Side-chain swaps in a nanobody against an Oscillospiraceae C-GCAxxG-C-C family protein

The target is a C-GCAxxG-C-C family protein from Oscillospiraceae, or possibly one domain of it.

Target sequence: MLEKRCVDYFGQDHNCSMSTFHGGCDEWGVSPCDQTMCVMRGYGGGFGCGNVCGALTGAIAALAAYYIRDPQQRSEAFSQAAAGVVADFKQAFGSEMCADIAPRYKSQGRRCDEVVALTARLMEKYKK

Starting nanobody, numbered sequentially along the chain: EVQLVESGGGLVQAGGSLRLSCVASGITISDDIMAWYRQPPGNERDWVATIGSYLTFYADSVKGRFTVSRDNAKNTLYLQMNSLEPEDTATYYCWDLESSIWGQGTLVTVSS

The two are predicted to dock like this:
């Protein structure tokens, strides 16, 4: 299951962005190279500064990797799926920003496992 | 068909309390992520609170006064609102992740 794959990665040596990306890639039969994983690490912690949540950016990257198999390809299906994921994410947390979301968990001694799990459910909901 | 139906709104004096209900049908809320929003007259819809599997989150403006809970047996989400202020006047909506739908809303008016 996609949710389990993403949360399992988050429990290993993966930040939130790597977790949703890698889990999505595994579920959908996409094989990211090491350089791509390095890129995804850079989006963790809201770009390292509390900006857009890494789980969300990883999800968008996984959807892109699934729908866009050629760098010169445009995909309306990707754009629609991404918009749905972003809209629902924002509705669920009241914000897309790591700086707004992560402290709610950290104040309770938790990591953002629920955010990763929710984002995986959104990836599954919107991927055709 | 998925439906969310809010109820429990009304007129209340400042300092008073109300409990809102959101009854879900067509989905099971026990594993769902659900949120309360409110739309003050003439304004945009504002996030109030979210209930997840681990924690419930609150907007700063309601923290300590509002409490979200759910009753899985009744498939119902609640918003307990205490120490109400005139600024809490709004139409209150529930939302759920699974279906991405909104309820029709229930009006809360807090008089000074």
């Amino acid at each position: 299951m996609l949710e389990k794959r993403c949360v399992d990665y988050f429990g290993q040596d993966h930040n939130c962005s790597m977790s949703t990306f890698h889990g999505g890639c595994d579920e959908w039969g996409v094989s990211p190279c090491d350089q791509t994983m390095c890129v995804m690490r850079g989006y963790g912690g809201g770009f390292g500064c509390g900006n857009v949540c890494g789980a969300l950016t990883g999800a968008i990257a996984a959807l892109a990797a699934y729908y866009i198999r050629d760098p010169q390809q445009r995909s309306e299906a990707f754009s629609q799926a991404a918009a749905g994921v972003v809209a629902d994410f924002k509705q669920a947390f009241g914000s897309e920003m790591c700086a707004d979301i992560a402290p709610r968990y950290k104040s309770q001694g938790r990591r953002c496992d629920e955010v990763v799990a929710l984002t995986a459910r959104l990836m599954e909901k919107y991927k055709k | 068909e998925v439906q969310l139906v809010e109820s429990g709104g009304g007129l209340v004096q400042a300092g008073g309390s109300l409990r809102l209900s959101c009854v879900a049908s067509g989905i099971t809320i026990s594993d769902d992520i659900m949120a309360w929003y409110r739309q003050p007259p003439g304004n945009e819809r504002d996030w109030v609170a979210t209930i997840g599997s681990y924690l419930t989150f609150y907007a700063d403006s309601v923290k300590g006064r509002f409490t979200v809970s759910r009753d899985n047996a009744k498939n119902t989400l609640y918003l307990q609102m205490n120490s109400l202020e005139p600024e809490d006047t709004a139409t209150y909506y529930c939302w759920d992740l699974e279906s991405s739908i909104w309820g029709q809303g229930t009006l809360v008016t807090v008089s000074s």

All structures here are computational predictions, and every outcome is calculated from the modelled interface rather than measured.

The first variant carries E98D in CDR3, and it comes out behind the starting design in the prediction. In that parent, the backbone of E98 hydrogen-bonds to the target's K125. Aspartate keeps the charge on a shorter side chain, yet the variant cannot be placed on the target with confidence. A backbone contact does not explain this sensitivity. E98 stays.

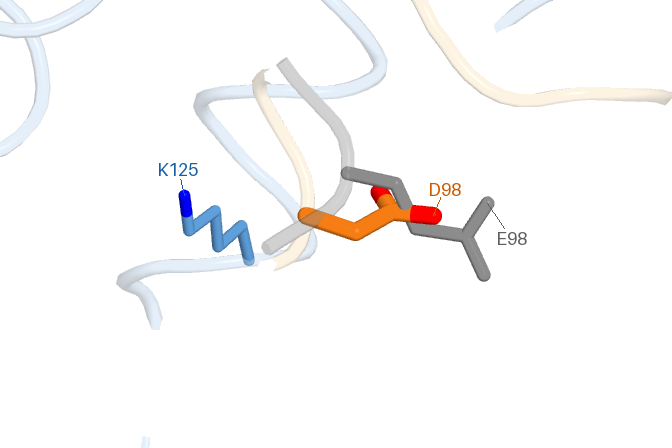
E98D beside the target's K125, with the old side chain in gray, the new one in orange and the target in blue. Only one of the repeated predictions is pictured each time, with dashes for its possible hydrogen bonds; a bond that most other predictions lack is treated as absent in the text.

The CDR1 swap I33M is disfavored by the calculation. I33 rests against the target's E114 and L118, while the methionine variant yields no dependable model of the complex. A longer, more flexible side chain may fit this spot less well than a compact, branched one. The parent is unchanged.

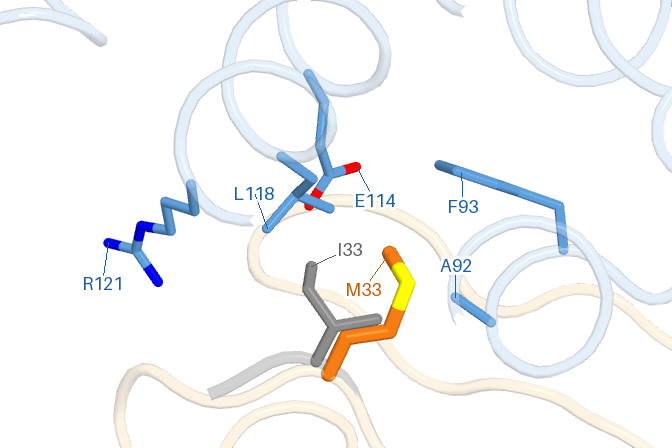
I33M with target residues A92, F93, E114, L118 and R121.

With D32Y in CDR1 and S99W in CDR3 together, predicted binding is reduced. The original residues only graze the target, D32 at R121 and S99 at K125. With large aromatics at both margins, the nanobody's placement becomes uncertain, and the effect cannot be assigned to either swap. Neither is kept.

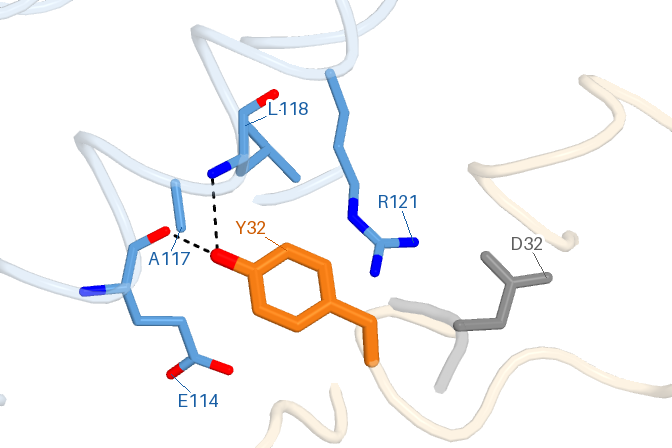
D32Y near the target's E114, A117, L118 and R121.

Y54D, in CDR2, is expected to enhance affinity. The tyrosine lies against the target's R110 and E114, with a backbone hydrogen bond to E114. Aspartate instead forms a salt bridge with R110, which sits in a target loop, and the neighboring binder residue S53 gains a hydrogen bond to E114. These gains appear to outweigh both the new carboxylate's closeness to the like-charged E114 and the loss of packing between binder T50 and target A92. This variant becomes the parent.

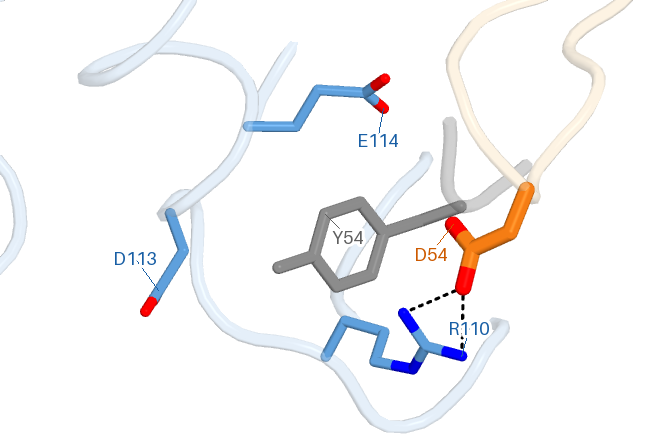
Y54D among target residues R110, D113 and E114.

E98V, in CDR3, scores above the parent. In the parent's model, E98 now only brushes the target's K125, whereas V98 makes a backbone hydrogen bond to it. Since the bond comes from the main chain, valine may help by holding the loop in a suitable shape. Given the aspartate result as well, negative charge seems to offer little here despite the nearby lysine. V98 is carried forward.

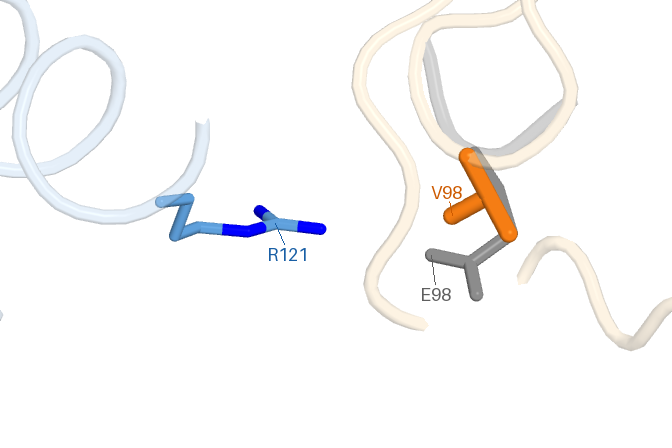
E98V shown with the target's R121.

For D31N in CDR1, predicted binding is essentially unchanged. The backbone of D31 hydrogen-bonds to the target's R121, while asparagine makes only glancing contact with it. Neither that bond nor the negative charge appears to contribute much, and the parent keeps D31.

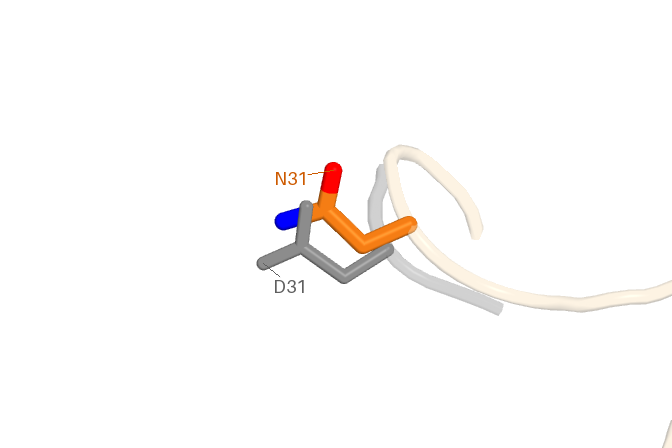
D31N, with no target residue near enough to be drawn.

The next variant pairs F57L in CDR2 with S99T in CDR3, and the calculation favors it. F57 sits against the target's R104 and Y105. Leucine keeps those contacts and also reaches F93, so this patch does not seem to need an aromatic ring. T99, like the serine, hardly meets the target's K125. Elsewhere, binder D54 gains a backbone hydrogen bond to target E114 and no longer holds its charge close to that residue. The visible changes cluster in CDR2, but the swaps are not tested separately. Both enter the parent.

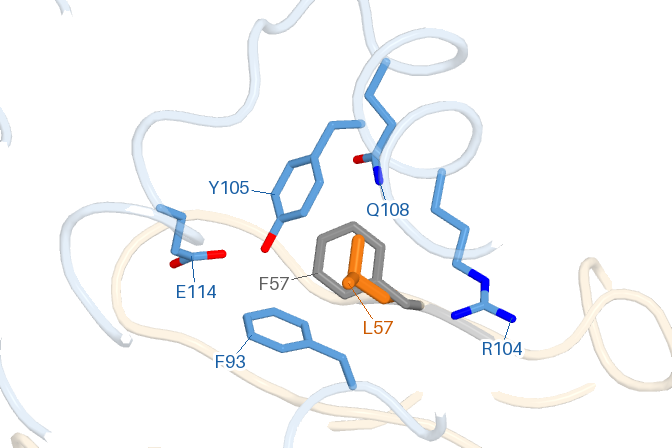
F57L with the target's F93, R104, Y105, Q108 and E114.

Combining L55R in CDR2 with L97F in CDR3 puts the variant far behind in the prediction. L55 nestles against the target's Y105, Q108 and R110. Arginine retains these contacts and hydrogen-bonds to Q108, but it brings a positive charge close to R110. At position 97, phenylalanine keeps the backbone bond to target K125 and the contact with L122, while trading L118 for R121. The binder also loses the bond from D31 to R121 and the contact from L57 to F93. Repulsion by R110 is a plausible cause, though the pair alone cannot establish it. Both swaps are dropped.

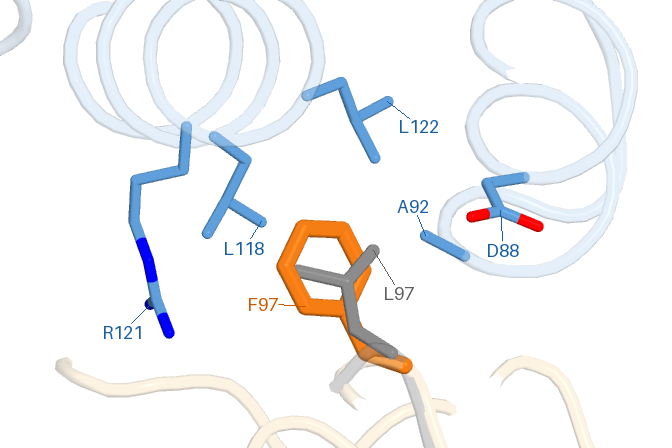
L97F facing target residues D88, A92, L118, R121 and L122.

When L97F is paired with I33V in CDR1, predicted binding is improved. Valine preserves the isoleucine's contact with the target's L118. Where L97 meets L118 and L122, the phenylalanine ring now spreads over A92, L118, R121 and L122, with the backbone bond to K125 intact. The smaller residue at 33 may leave room for the ring, although neither swap is isolated. The same D31 and L57 contacts disappear as in the previous variant, which makes L55R the stronger suspect there. V33 and F97 both join the parent.

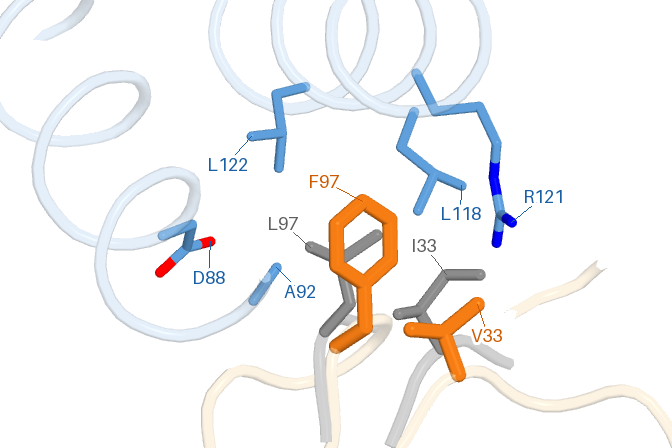
L97F and I33V, with the target's D88, A92, L118, R121 and L122.

S53W, in CDR2, scores below the parent. Serine hydrogen-bonds to the target's E114 through both backbone and side chain. Tryptophan keeps only the backbone bond and lies across target E3, A117, L118 and R121, while binder S100 loses a hydrogen bond to target Y126. The extra surface apparently fails to repay the lost polar contacts, so S53 remains.

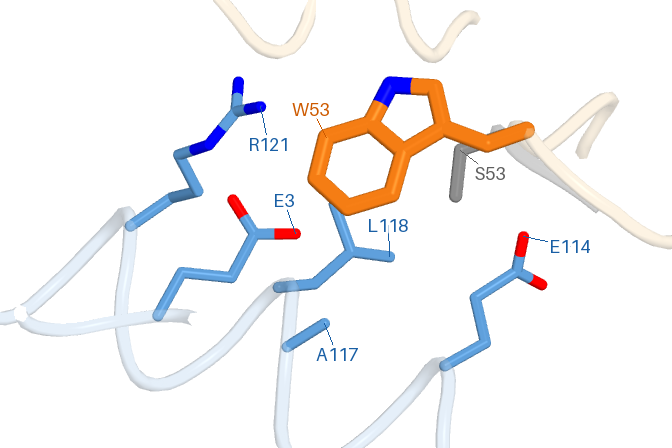
S53W alongside target residues E3, E114, A117, L118 and R121.

Two CDR2 swaps, G52H and L55E, are together expected to reduce affinity sharply. G52 scarcely reaches the target's E114, whereas histidine hydrogen-bonds to it and presses against E114 and L118. E55 forms a salt bridge with target R110, but gives up the leucine's contacts with Y105 and Q108 and sits near the like-charged E114. Binder D54 loses its own salt bridge to R110, and T56 loses its backbone bond to target Q108. The new bridge thus seems merely to displace an existing one, and histidine may also strain the loop. The parent stands.

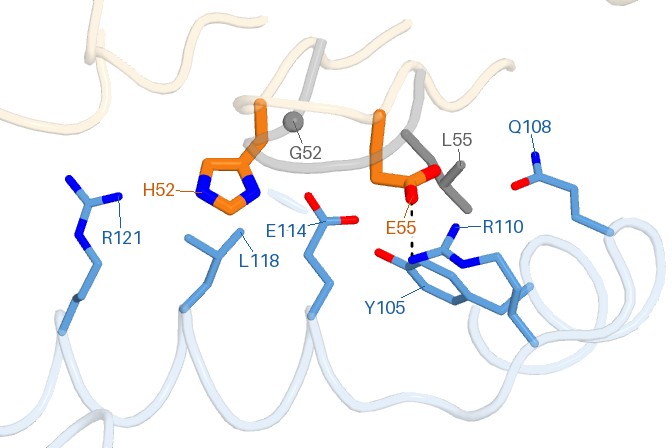
L55E and G52H with the target's Y105, Q108, R110, E114, L118 and R121.

A35L in CDR1, combined with the reversion F97L in CDR3, is strongly disfavored by the calculation. In the parent, A35 is in marginal contact with the target's Q91, and F97 covers the patch around L118 and L122. The variant has no reliable predicted placement. Earlier parents accommodate L97, so crowding at 35 is a reasonable suspicion, but leucine at 97 may also be a poor partner for V33. Neither swap is retained.

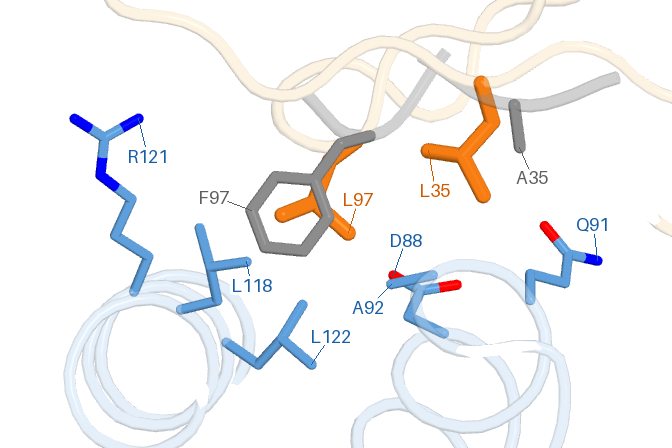
F97L and A35L near target residues D88, Q91, A92, L118, R121 and L122.

L55V, in CDR2, scores about level with the parent. Valine touches the same target residues as leucine, Y105, Q108 and R110, and binder D54 adds some packing against R110. A smaller aliphatic side chain seems sufficient here, but with no clear gain the parent keeps L55.

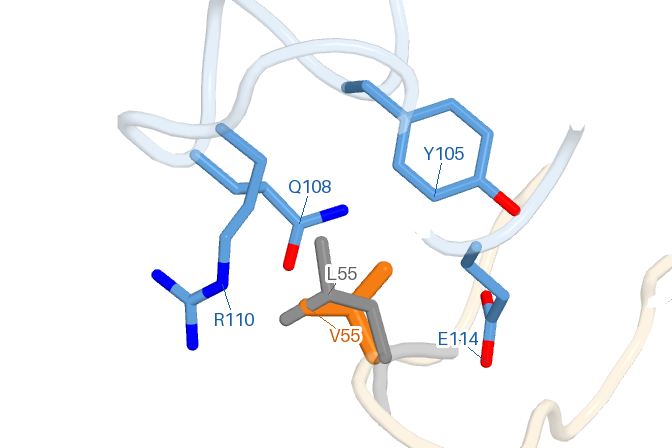
L55V beside the target's Y105, Q108, R110 and E114.

With A35Y in CDR1 and L55T in CDR2, predicted binding is greatly reduced. The modelled complex is too uncertain to show what replaces the light touch of A35 on target Q91, or the contacts of L55 with target Y105, Q108 and R110. Threonine resembles the tolerated valine in shape, and this is another variant that enlarges position 35 and loses a clear placement. That suggests limited room at 35, although threonine's polarity could also contribute. Both swaps are set aside.

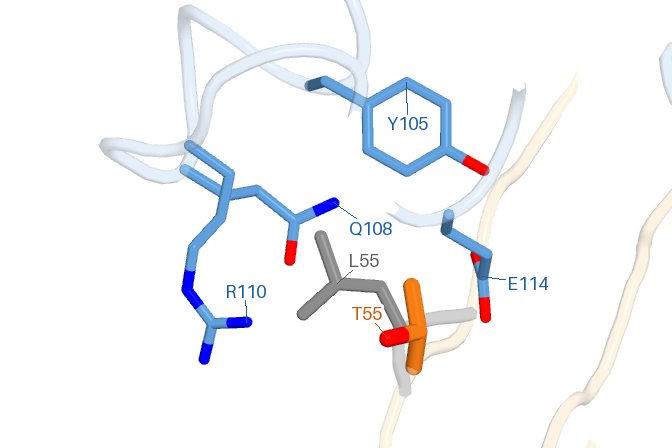
L55T with target Y105, Q108, R110 and E114, the variant overlaid on the parent's pose.

The CDR2 pair G52I and L57I scores far below the parent. Unlike the glycine, which only skims target E114, I52 reaches the target's F93 and L118. I57 meets target R104 and Y105 just as leucine does. These contacts do not account for the drop. Both variants that replace G52 fare badly, so the loop may need glycine's small size or backbone freedom, but each includes a second swap. G52 and L57 stay.

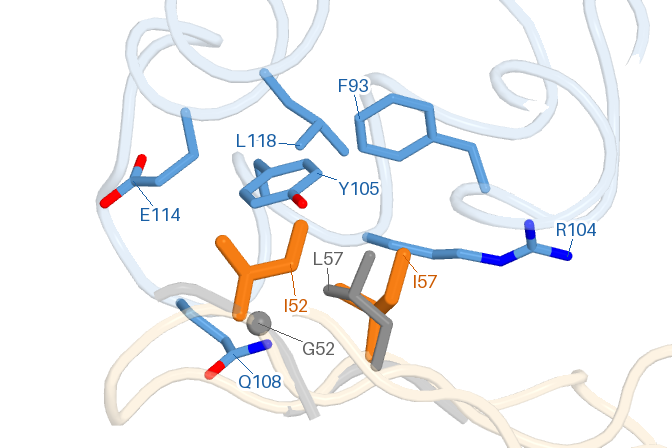
L57I and G52I among the target's F93, R104, Y105, Q108, E114 and L118.

L55H, in CDR2, comes out behind in the prediction. Histidine hydrogen-bonds to the target's Y105 and lies against Y105 and E114, and binder D54 gains a backbone bond to target R110. However, the leucine's contacts with Q108 and R110 are gone. Set beside the valine result, this suggests that nonpolar cover of Y105, Q108 and R110 is worth more than added hydrogen bonds. The parent retains leucine.

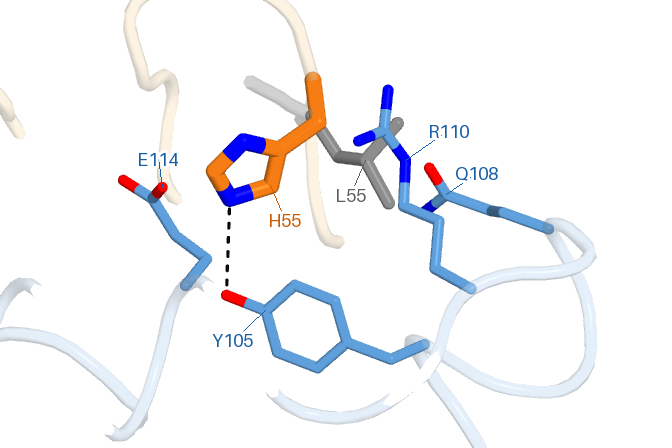
L55H with target residues Y105, Q108, R110 and E114.

W95K, in CDR3, is expected to cut affinity substantially. The tryptophan lies along a target helix, over D88, Q91 and A92. Lysine could in principle pair with D88, but the prediction finds no trustworthy arrangement for this variant. The broad, rigid ring probably provides support that a slender charged chain cannot. W95 is kept.

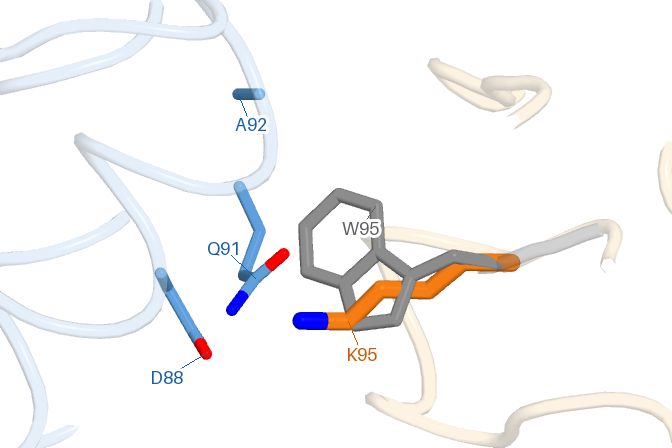
W95K with the target's D88, Q91 and A92, the variant superposed on the parent's pose.

The best design overall is the last parent, carrying I33V, Y54D, F57L, L97F, E98V and S99T. Its interface is modelled with confidence, and its predicted binding is far better than that of the starting nanobody.

Final sequence: EVQLVESGGGLVQAGGSLRLSCVASGITISDDVMAWYRQPPGNERDWVATIGSDLTLYADSVKGRFTVSRDNAKNTLYLQMNSLEPEDTATYYCWDFVTSIWGQGTLVTVSS

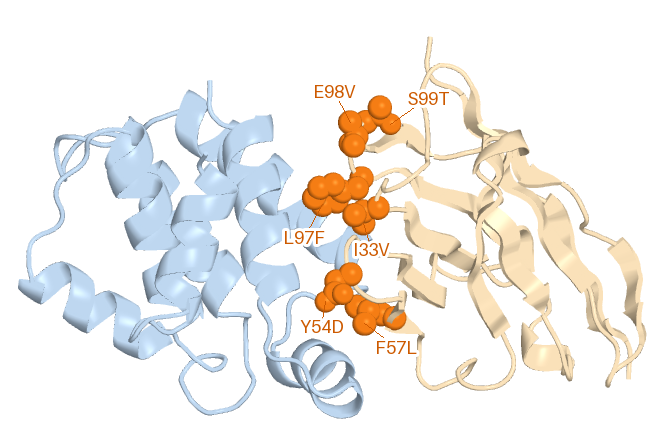
The whole final complex, with the target in pale blue, the nanobody in pale orange and the side chains that differ from the start as orange spheres.

Against this target, the predictions favor aromatic and compact aliphatic side chains over the helices. Binder W95 covers target D88, Q91 and A92, while F97, in the company of a small V33, covers the patch around target L118 and L122. The framework also takes part, though it is never varied: Y37 and W102 meet target Q91, and W47 meets target F93, G94 and R104.

In CDR2, the calculations favor an aspartate at 54 to pair with target R110 and a serine at 53 to hydrogen-bond to target E114. Leucine or valine suits position 55, against target Y105, Q108 and R110, and leucine serves at 57, against target R104 and Y105. In CDR3, valine is preferred to an acidic residue at 98. Target K125 is held by the backbones of binder residues 97 and 98 and by S100, which also bonds to target D88 and Y126.

The predictions argue against lysine at 95, tryptophan at 53, methionine at 33 and histidine at 55. With less certainty, because the swaps come in pairs, they also discourage charge at 55, larger residues at 35 and 52, and bulky aromatics at 32 and 99. A new hydrogen bond or salt bridge is not expected to help when it costs the contacts already in place.